# Exploring mutations in a minibinder for a DUF302 protein

The target is a DUF302 domain-containing protein from Betaproteobacteria.

Its sequence, which may cover just one domain: MTVVEANSNDGIVTLRSAYAFTETVEHLSAALTSHGATLFATIDHQAAAASVGLEMPPTTLIIFGNPKIGTPVMVERPLVALDLPSKVLVSEAAPGAVIVSFNSANYLRRRHSIPSKLAATLSPLEKLLEAAVAH

The starting design, an 86-residue helical minibinder: SEEEKAMFEFFLEIFKGLTEYYAEKYGKPGKDSKKIADKVMKAFMKAEGNPDARLDVIDEGTKLIKEGKISEKDMLKAMEKAEKEQ

Backbone model:
Amino acid sequence: MTVVEANSNDGIVTLRSAYAFTETVEHLSAALTSHGATLFATIDHQAAAASVGLEMPPTTLIIFGNPKIGTPVMVERPLVALDLPSKVLVSEAAPGAVIVSFNSANYLRRRHSIPSKLAATLSPLEKLLEAAVAH
Amino acid sequence: SEEEKAMFEFFLEIFKGLTEYYAEKYGKPGKDSKKIADKVMKAFMKAEGNPDARLDVIDEGTKLIKEGKISEKDMLKAMEKAEKEQ
């Protein structure tokens, strides 16, 4: 049984993935590219820690976006560029407990005072990420 | 297919948000608004399976709204008609 959980009170949405760690990264990457996103960077925090002799559980940050979607928001609120392109984090804090985390559209709207109608263009991304990690 | 419907709804929701934002901000209806809105939605439907093309149509549609050539009402009606055909 797979449980999808969302926690948006502190601005971070956290979802439990139905898939193993590597599969979760692959499913997210495929969903994003199939919807026109460029994957700008993938940051493997576990590998980075290992490169300096430190251990941590699997933790990968995917940085992605499409300027056709993000540019109207940044033109209206230039400082939102601190938080764009969008980011999604995949982590496995305990074996078999793969978690997907990202900043909610509402958090970005509040932080940057984005006009409500414009901020609504960020909501489809949340639904896409949820679908990508559910059965 | 359910995948095609989900992709349609994903991009349409983005388009609706931009439409409402720019129509509220600029607020001018054009003379040929309904005809132009229908043409934009025809291009949107034709771009099925091509995310970049759909985003280009959205950009063009919002540009036309900013220029006062499409009203919010006519754009939303064209979207509703397309949803029924999906």

The site on the target is mostly helical. It offers nonpolar surface at I69, P72, L118, P124 and L128, along with a histidine, H35, and the charged residues K68, E76, K117 and K127. The binder meets it with helices 1 and 3.

All structures and binding effects here are computed, and none has been tested by experiment. Each variant is built from the best design so far, the current lead, and compared with it.

## M7D

The binder's M7, on helix 1, rests against target H35. With aspartate in its place, the resulting design is predicted to bind about as tightly as the starting one, which remains the lead.

D7 hydrogen-bonds to H35. Elsewhere, binder P51 gains a contact with target S34, while binder E13, L18 and L55 lose contacts. The gains and losses may roughly cancel.

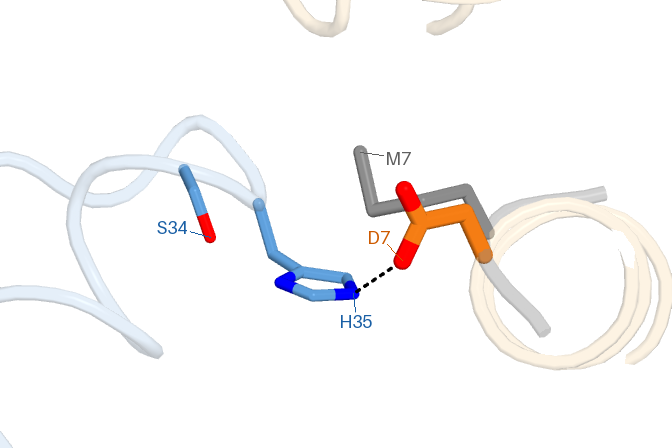
M7D beside target S34 and H35, with the old side chain in gray, the new one in orange and target residues in blue. Throughout, dashed lines are the polar contacts of just the one model drawn; some don't hold up in repeat predictions, and the text doesn't count them.

## F10V and L18M

On helix 1, F10 touches target H35, P124 and L128, and L18 touches target P72 and T121. Set against the current lead, the F10V/L18M variant shows weaker predicted binding and is dropped.

It has no reliable modeled pose, so its contacts are unknown. Valine may be too small to replace the ring, but either mutation could be responsible.

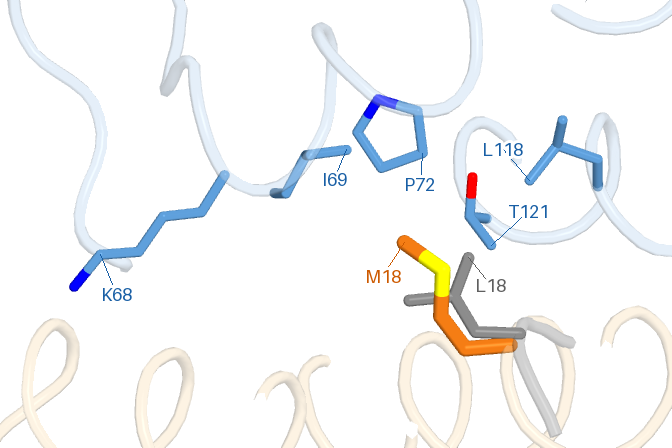
L18M with target K68, I69, P72, L118 and T121.

## L18F

Binder L18, which lies against target P72 and T121, becomes phenylalanine. With L18F, the binder is predicted to bind far more tightly, and this variant becomes the current lead.

F18 keeps both contacts and also reaches target I69 and L118. The larger ring probably fills a nonpolar patch that leucine only partly covers.

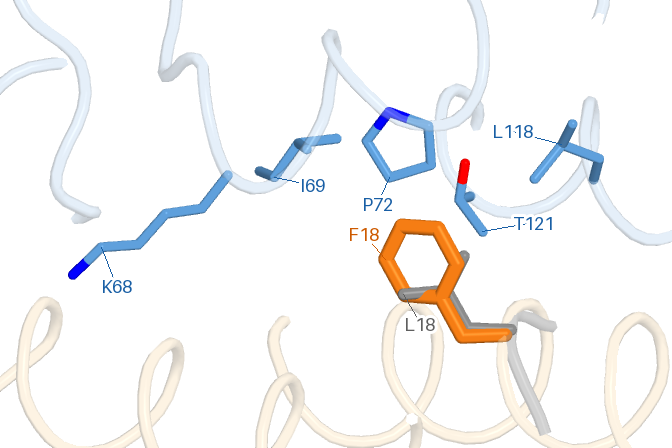
L18F with target K68, I69, P72, L118 and T121.

## E13K

E13, on helix 1, forms a salt bridge with target K127. Once E13K is present, the binder's hold is expected to loosen, so glutamate stays.

The new lysine puts a positive charge near K127. Exchanging attraction for repulsion is the likely cost.

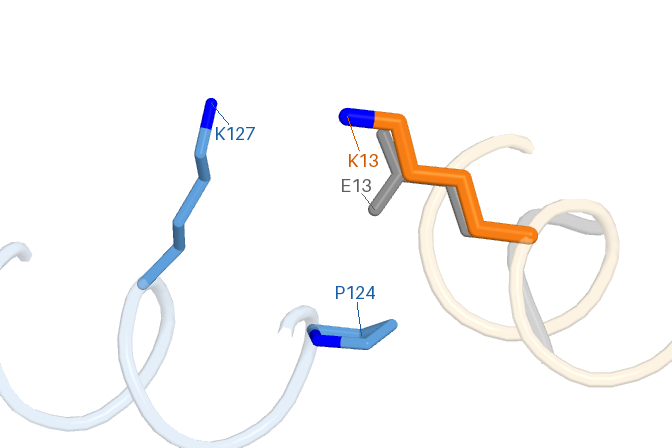
E13K near target P124 and K127.

## G17E

G17, on helix 1, only grazes target K117 and T121. The mutation under evaluation is G17E, and the result is a looser predicted binder than the current lead, which keeps its glycine.

E17 contacts target A120 and T121, but binder I14 loses target I69 and binder Y21 stops packing against target E76. A long side chain here may nudge its neighbors out of place.

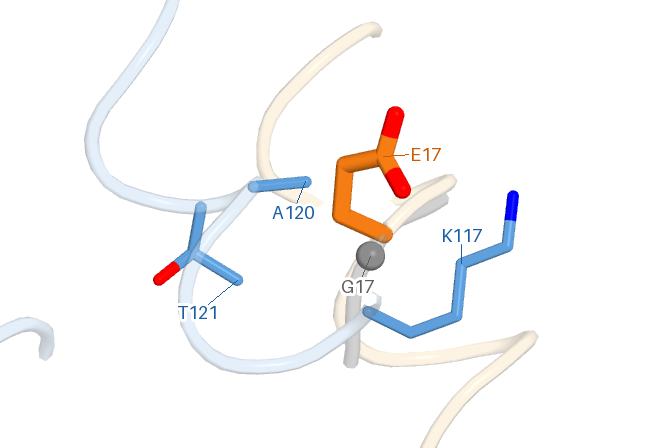
G17E with target K117, A120 and T121.

## L55Y and D59E

On helix 3, L55 sits against target K68 and I69, while D59 has no lasting target contact. Compared with the current lead, the L55Y/D59E variant has superior predicted binding, and both mutations carry forward.

Y55 retains leucine's contacts, adds target G36 and N66, and hydrogen-bonds to the backbone of target H35. E59 forms a salt bridge with K68, though binder P51 loses touch with G36. Both the broader ring and the longer acid plausibly help, and their contributions cannot be separated.

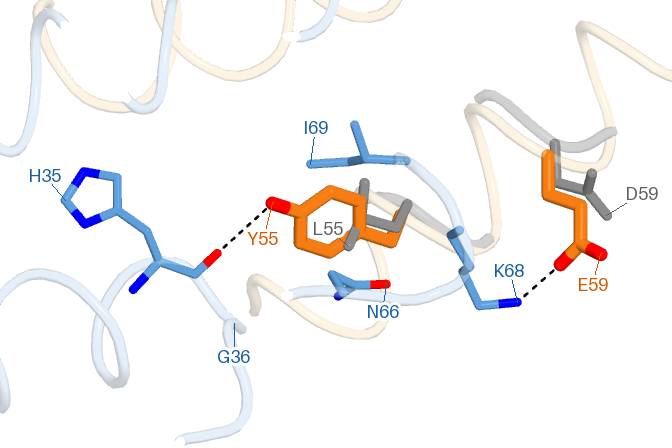
L55Y and D59E with target H35, G36, N66, K68 and I69.

## F18L and E59D

Binder F18 covers target I69, P72, L118 and T121, and binder E59 pairs with target K68. With F18L and E59D restoring the starting residues, the modeled binder appears to bind far less tightly. The lead is unchanged.

L18 reaches only P72 and T121, and target K117 loses its salt bridge to binder E20 and its packing with binder Y21. Since D59 still pairs with K68, the missing ring is the likelier cause, in line with the effect of L18F alone.

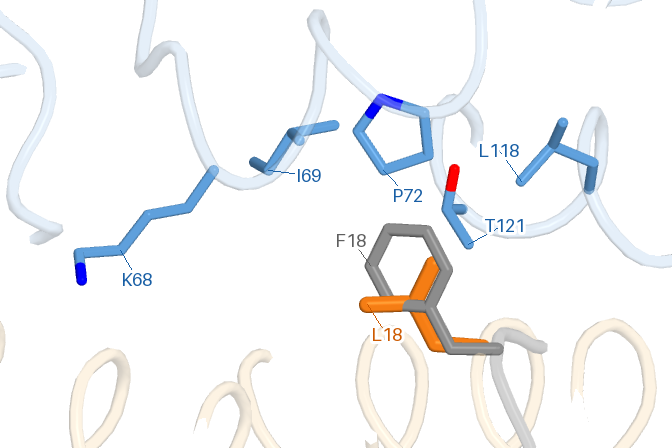
F18L with target K68, I69, P72, L118 and T121.

## A6E and V57A

Neither A6 on helix 1 nor V57 on helix 3 touches the target consistently. Provided A6E and V57A are present, the binder's hold is predicted to tighten, and both join the current lead.

E6 lies against target H35 and hydrogen-bonds to it, while A57 still makes no steady contact. The new bond is an appealing explanation, but an indirect effect of V57A cannot be excluded.

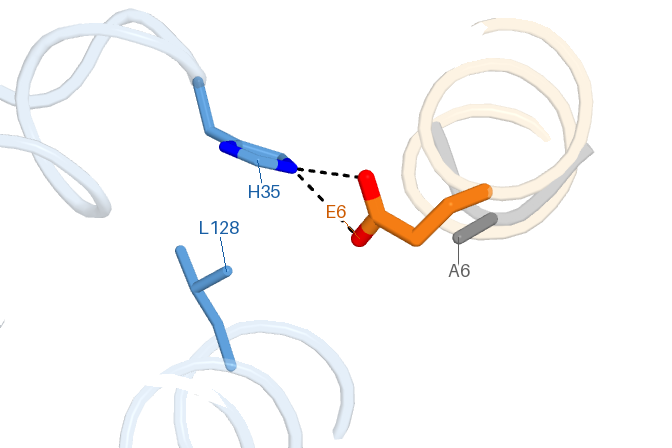
A6E near target H35 and L128.

## F11H and L12M

On helix 1, F11 only brushes target H35, and L12 has no stable target contact. Here F11H and L12M are evaluated together, giving a far looser predicted binder. Neither is kept.

H11 hydrogen-bonds to the H35 backbone and binder P51 regains target G36, while binder Y55 loses its packing with target K68. The new bond may not repay the cost of putting a polar ring where a hydrophobic one sat, although L12M could also contribute.

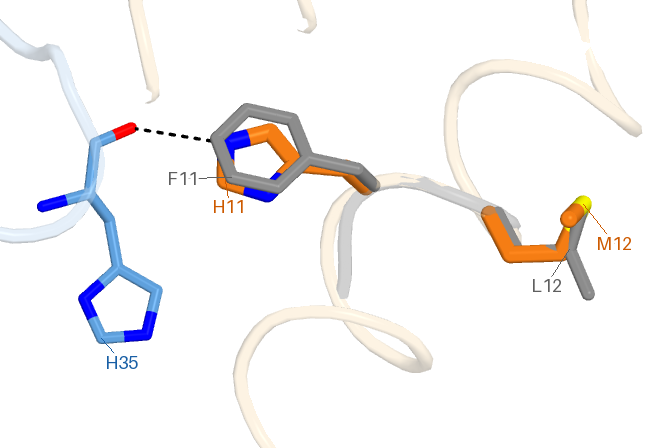
F11H and L12M with target H35.

## F11H and D38E

Binder F11, in light contact with target H35, now changes alongside D38, a helix 2 residue with no steady target contact. Against the current lead, the F11H/D38E variant's computed binding is far inferior, and it is discarded.

H11 packs against H35 and bonds to its backbone, binder M7 and P51 pick up target S34 and G36 respectively, and E38 gains no partner. These added contacts do not explain the loss.

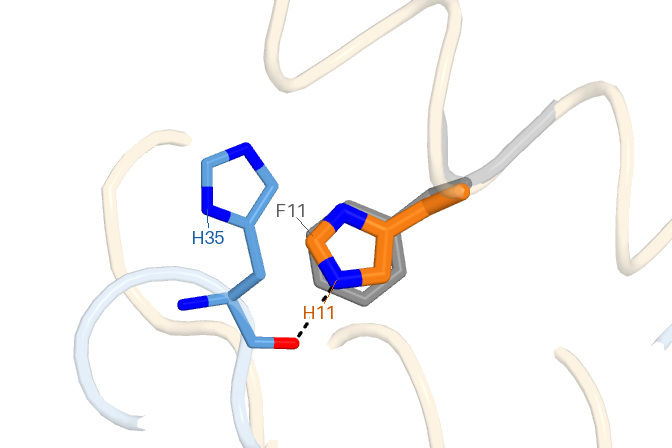
F11H beside target H35.

## D52K and K66M

In the current lead, neither D52 nor K66, both on helix 3, keeps a contact with the target. With D52K and K66M, the binder is predicted to bind less tightly, so the lead stands.

Neither new residue engages the target, leaving the contacts uninformative. A shift in the binder's charge distribution or stability is possible.

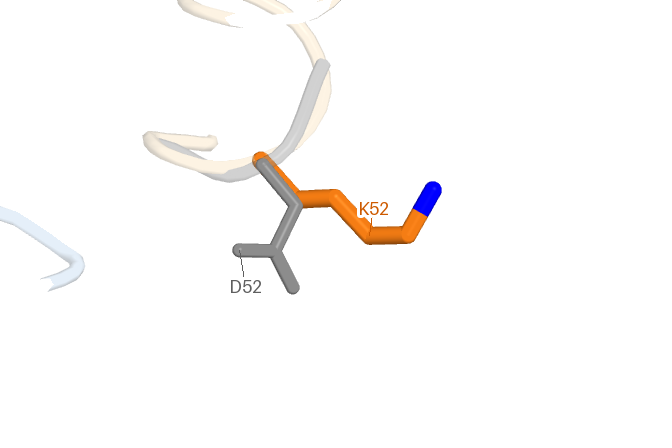
D52K, with no target residue close enough to be drawn.

## F10L and Y55F

Binder F10 spans target H35, P124, L125 and L128. Binder Y55 bonds to the H35 backbone and lies against target G36, N66, K68 and I69. When F10L and Y55F are present, the hold is expected to loosen greatly, and both are rejected.

L10 no longer reaches L125. F55 keeps its packing but lacks the hydroxyl for the backbone bond. Binder E6 also loses its hydrogen bond to H35, although binder P51 regains G36. Reduced nonpolar coverage and lost hydrogen bonds may both matter.

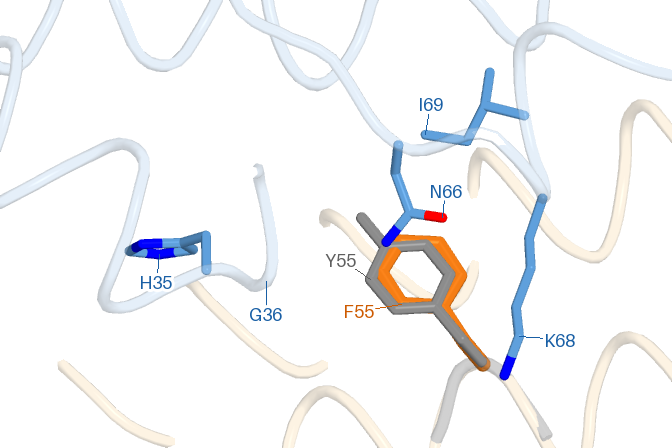
Y55F with target H35, G36, N66, K68 and I69.

## F11H and M45K

Binder F11 skims target H35, and M45 on helix 2 has no regular target partner. The pair under evaluation is F11H and M45K, and the resulting binder is predicted to be much looser. The lead stays as it is.

H11 again touches H35 and bonds to its backbone, binder P51 meets target G36, and K45 makes no steady contact. Large losses with three different partner mutations point to F11H, though it is never tested alone. Perhaps F11 supports the binder's own packing, which target contacts would not reveal.

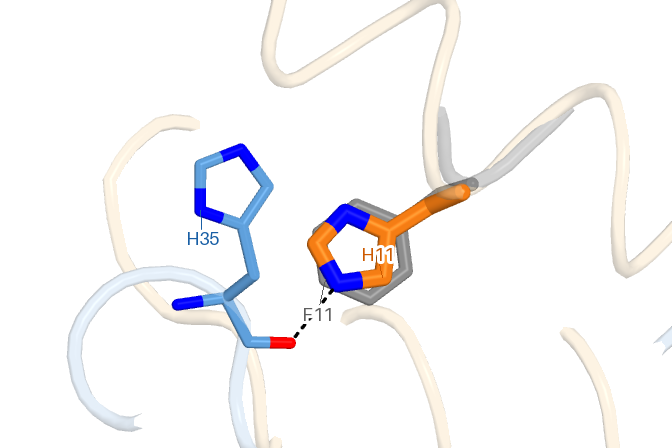
F11H next to target H35.

## E13I and Y55T

Binder E13 touches target P124 and pairs with target K127, while binder Y55 links the target's H35 backbone to G36, N66, K68 and I69. Set against the current lead, the E13I/Y55T variant has far weaker predicted binding and is not kept.

No dependable pose emerges. Isoleucine cannot form a salt bridge and threonine lacks tyrosine's reach, so both helices may lose an anchor.

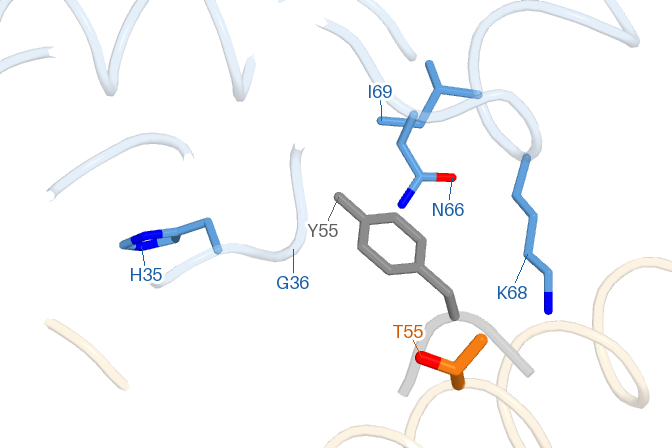
Y55T, with the variant laid onto the earlier design's pose, beside target H35, G36, N66, K68 and I69.

## G17A and F18Q

Binder G17 lightly touches target K117 and T121, and its neighbor F18 covers target I69, P72, L118 and T121. With G17A and F18Q, the modeled binder appears to bind much less tightly, leaving the lead in place.

A17 contacts target A120 and T121, but Q18 only grazes target K68, P72 and T121. K117 trades binder E20 for binder E24, and binder F11 settles against target H35. Losing the hydrophobic ring probably dominates, though alanine's share is unknown.

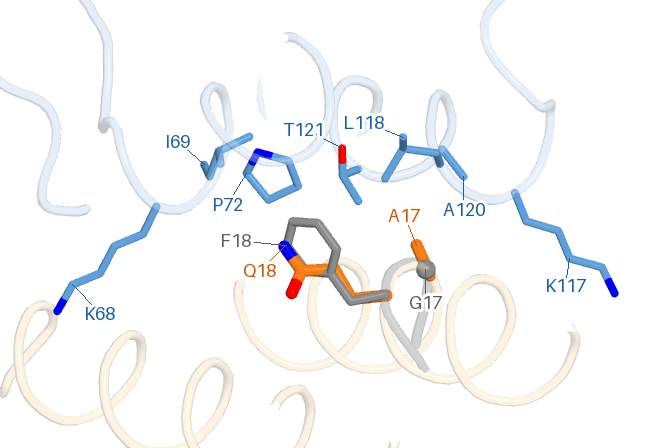
F18Q and G17A with target K68, I69, P72, K117, L118, A120 and T121.

## E20Q and Y21W

On helix 1, E20 forms a salt bridge with target K117. Its neighbor Y21 hydrogen-bonds to target E76 and nestles against E76, P115, K117 and L118. Once E20Q and Y21W are present, the binder's hold is predicted to loosen sharply, and neither carries forward.

The variant cannot be placed on the target with confidence. Glutamine removes a charge, and tryptophan is bulkier and lacks tyrosine's hydroxyl, so either could upset this end of the interface.

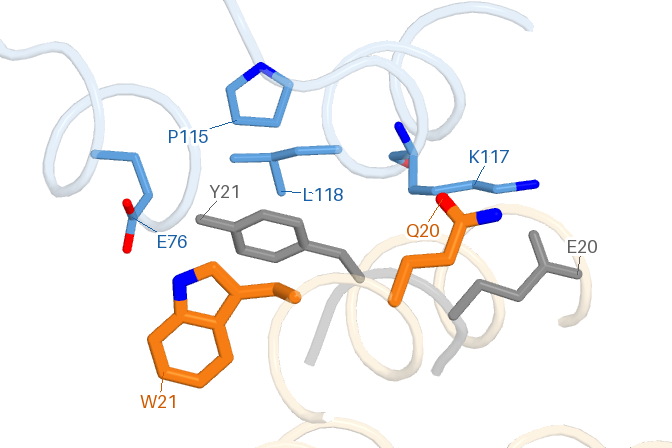
Y21W and E20Q, laid onto the earlier design's pose, with target E76, P115, K117 and L118.

## F10Q and F18V

Binder F10 covers target H35, P124, L125 and L128, and binder F18 covers target I69, P72, L118 and T121. Evaluating F10Q with F18V gives a far looser predicted binder, so both phenylalanines stay.

The pose is too uncertain to assign contacts. A polar side chain and a short, branched one probably leave both nonpolar patches poorly covered.

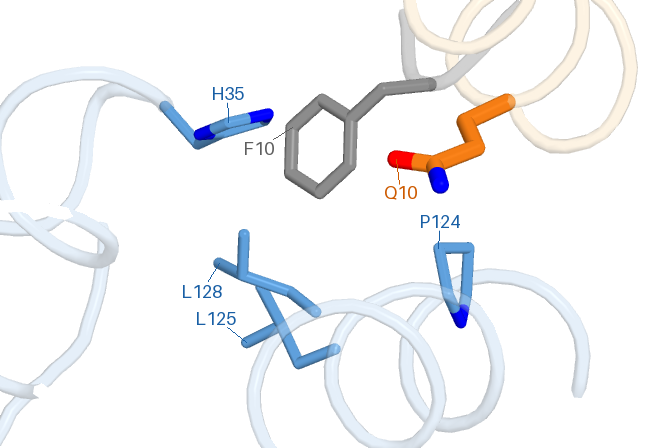
F10Q with target H35, P124, L125 and L128.

## Y21V and D56Y

Binder Y21 bonds to target E76 and touches target P115, K117 and L118, while D56 on helix 3 pairs with target K68. Compared with the current lead, the Y21V/D56Y variant's computed binding is far inferior, and it is set aside.

Again there is no trustworthy pose. Valine cannot supply the hydrogen bond, nor tyrosine the salt bridge, and either loss could contribute.

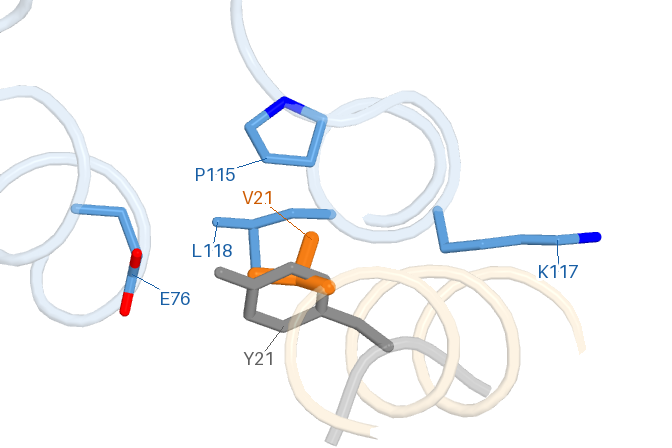
Y21V, laid onto the earlier design's pose, with target E76, P115, K117 and L118.

## F11H and F18Y

Binder F11 makes glancing contact with target H35, and binder F18 rests on target I69, P72, L118 and T121. With F11H and F18Y, the binder is predicted to bind far less tightly, and the lead is retained.

H11 touches H35 and bonds to its backbone, and binder P51 regains target G36. Y18 hydrogen-bonds to the backbone of target K68 and I69 and keeps its packing except against I69. Because every other F11H variant fares similarly, this result says little about tyrosine itself.

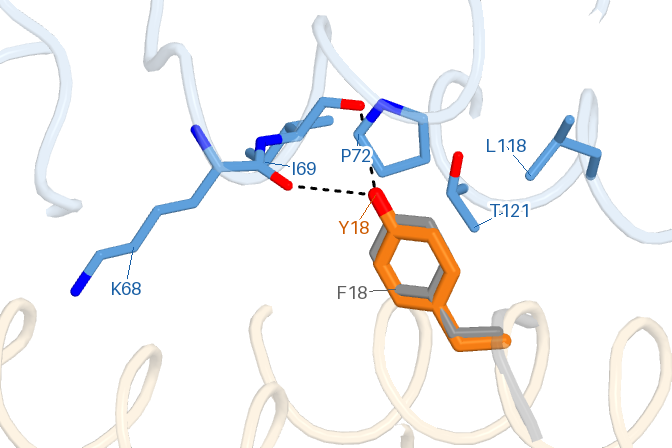
F18Y with target K68, I69, P72, L118 and T121.

## The final design

The best design overall is the lead established by A6E and V57A, which also carries L18F, L55Y and D59E. It is predicted to bind far better than the starting design, and its interface is modeled with confidence.

Its sequence: SEEEKEMFEFFLEIFKGFTEYYAEKYGKPGKDSKKIADKVMKAFMKAEGNPDARYDAIEEGTKLIKEGKISEKDMLKAMEKAEKEQ

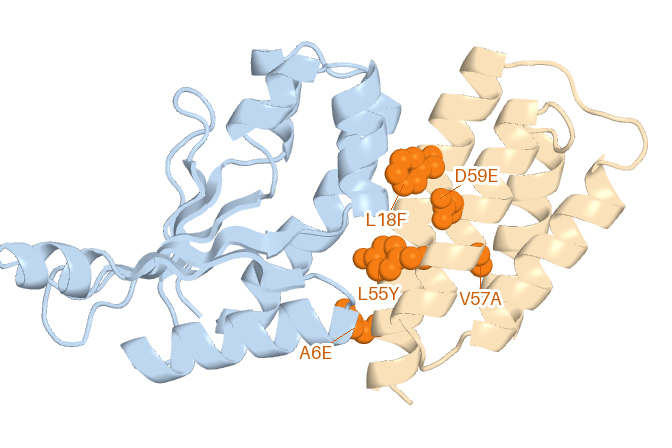
The final complex, with the target in pale blue, the binder in pale orange and side chains that differ from the start as orange spheres.

## What this target wants from a binder

The predictions favor aromatic side chains that span several target residues. The clearest case is phenylalanine at binder position 18, over target I69, P72, L118 and T121. Paired mutations also suggest keeping binder F10 against target H35, P124, L125 and L128, and tyrosines at binder positions 21 and 55, which combine packing with hydrogen bonds to target E76 and the H35 backbone respectively.

Around these rings, the predictions favor acids facing the target's lysines: binder E13 with K127, E20 with K117, and D56 and E59 with K68. Of these, only position 13 is tested alone. The best design also has binder E6 bonding to target H35, binder K25 pairing with target E76, and binder I14 against target I69 and P124.

The predictions disfavor lysine at binder position 13, glutamate in place of G17, and variants that shrink the interface rings or put histidine at position 11. Extra contacts are no guarantee: every F11H variant gains a hydrogen bond to the target, yet each is predicted to bind far more weakly.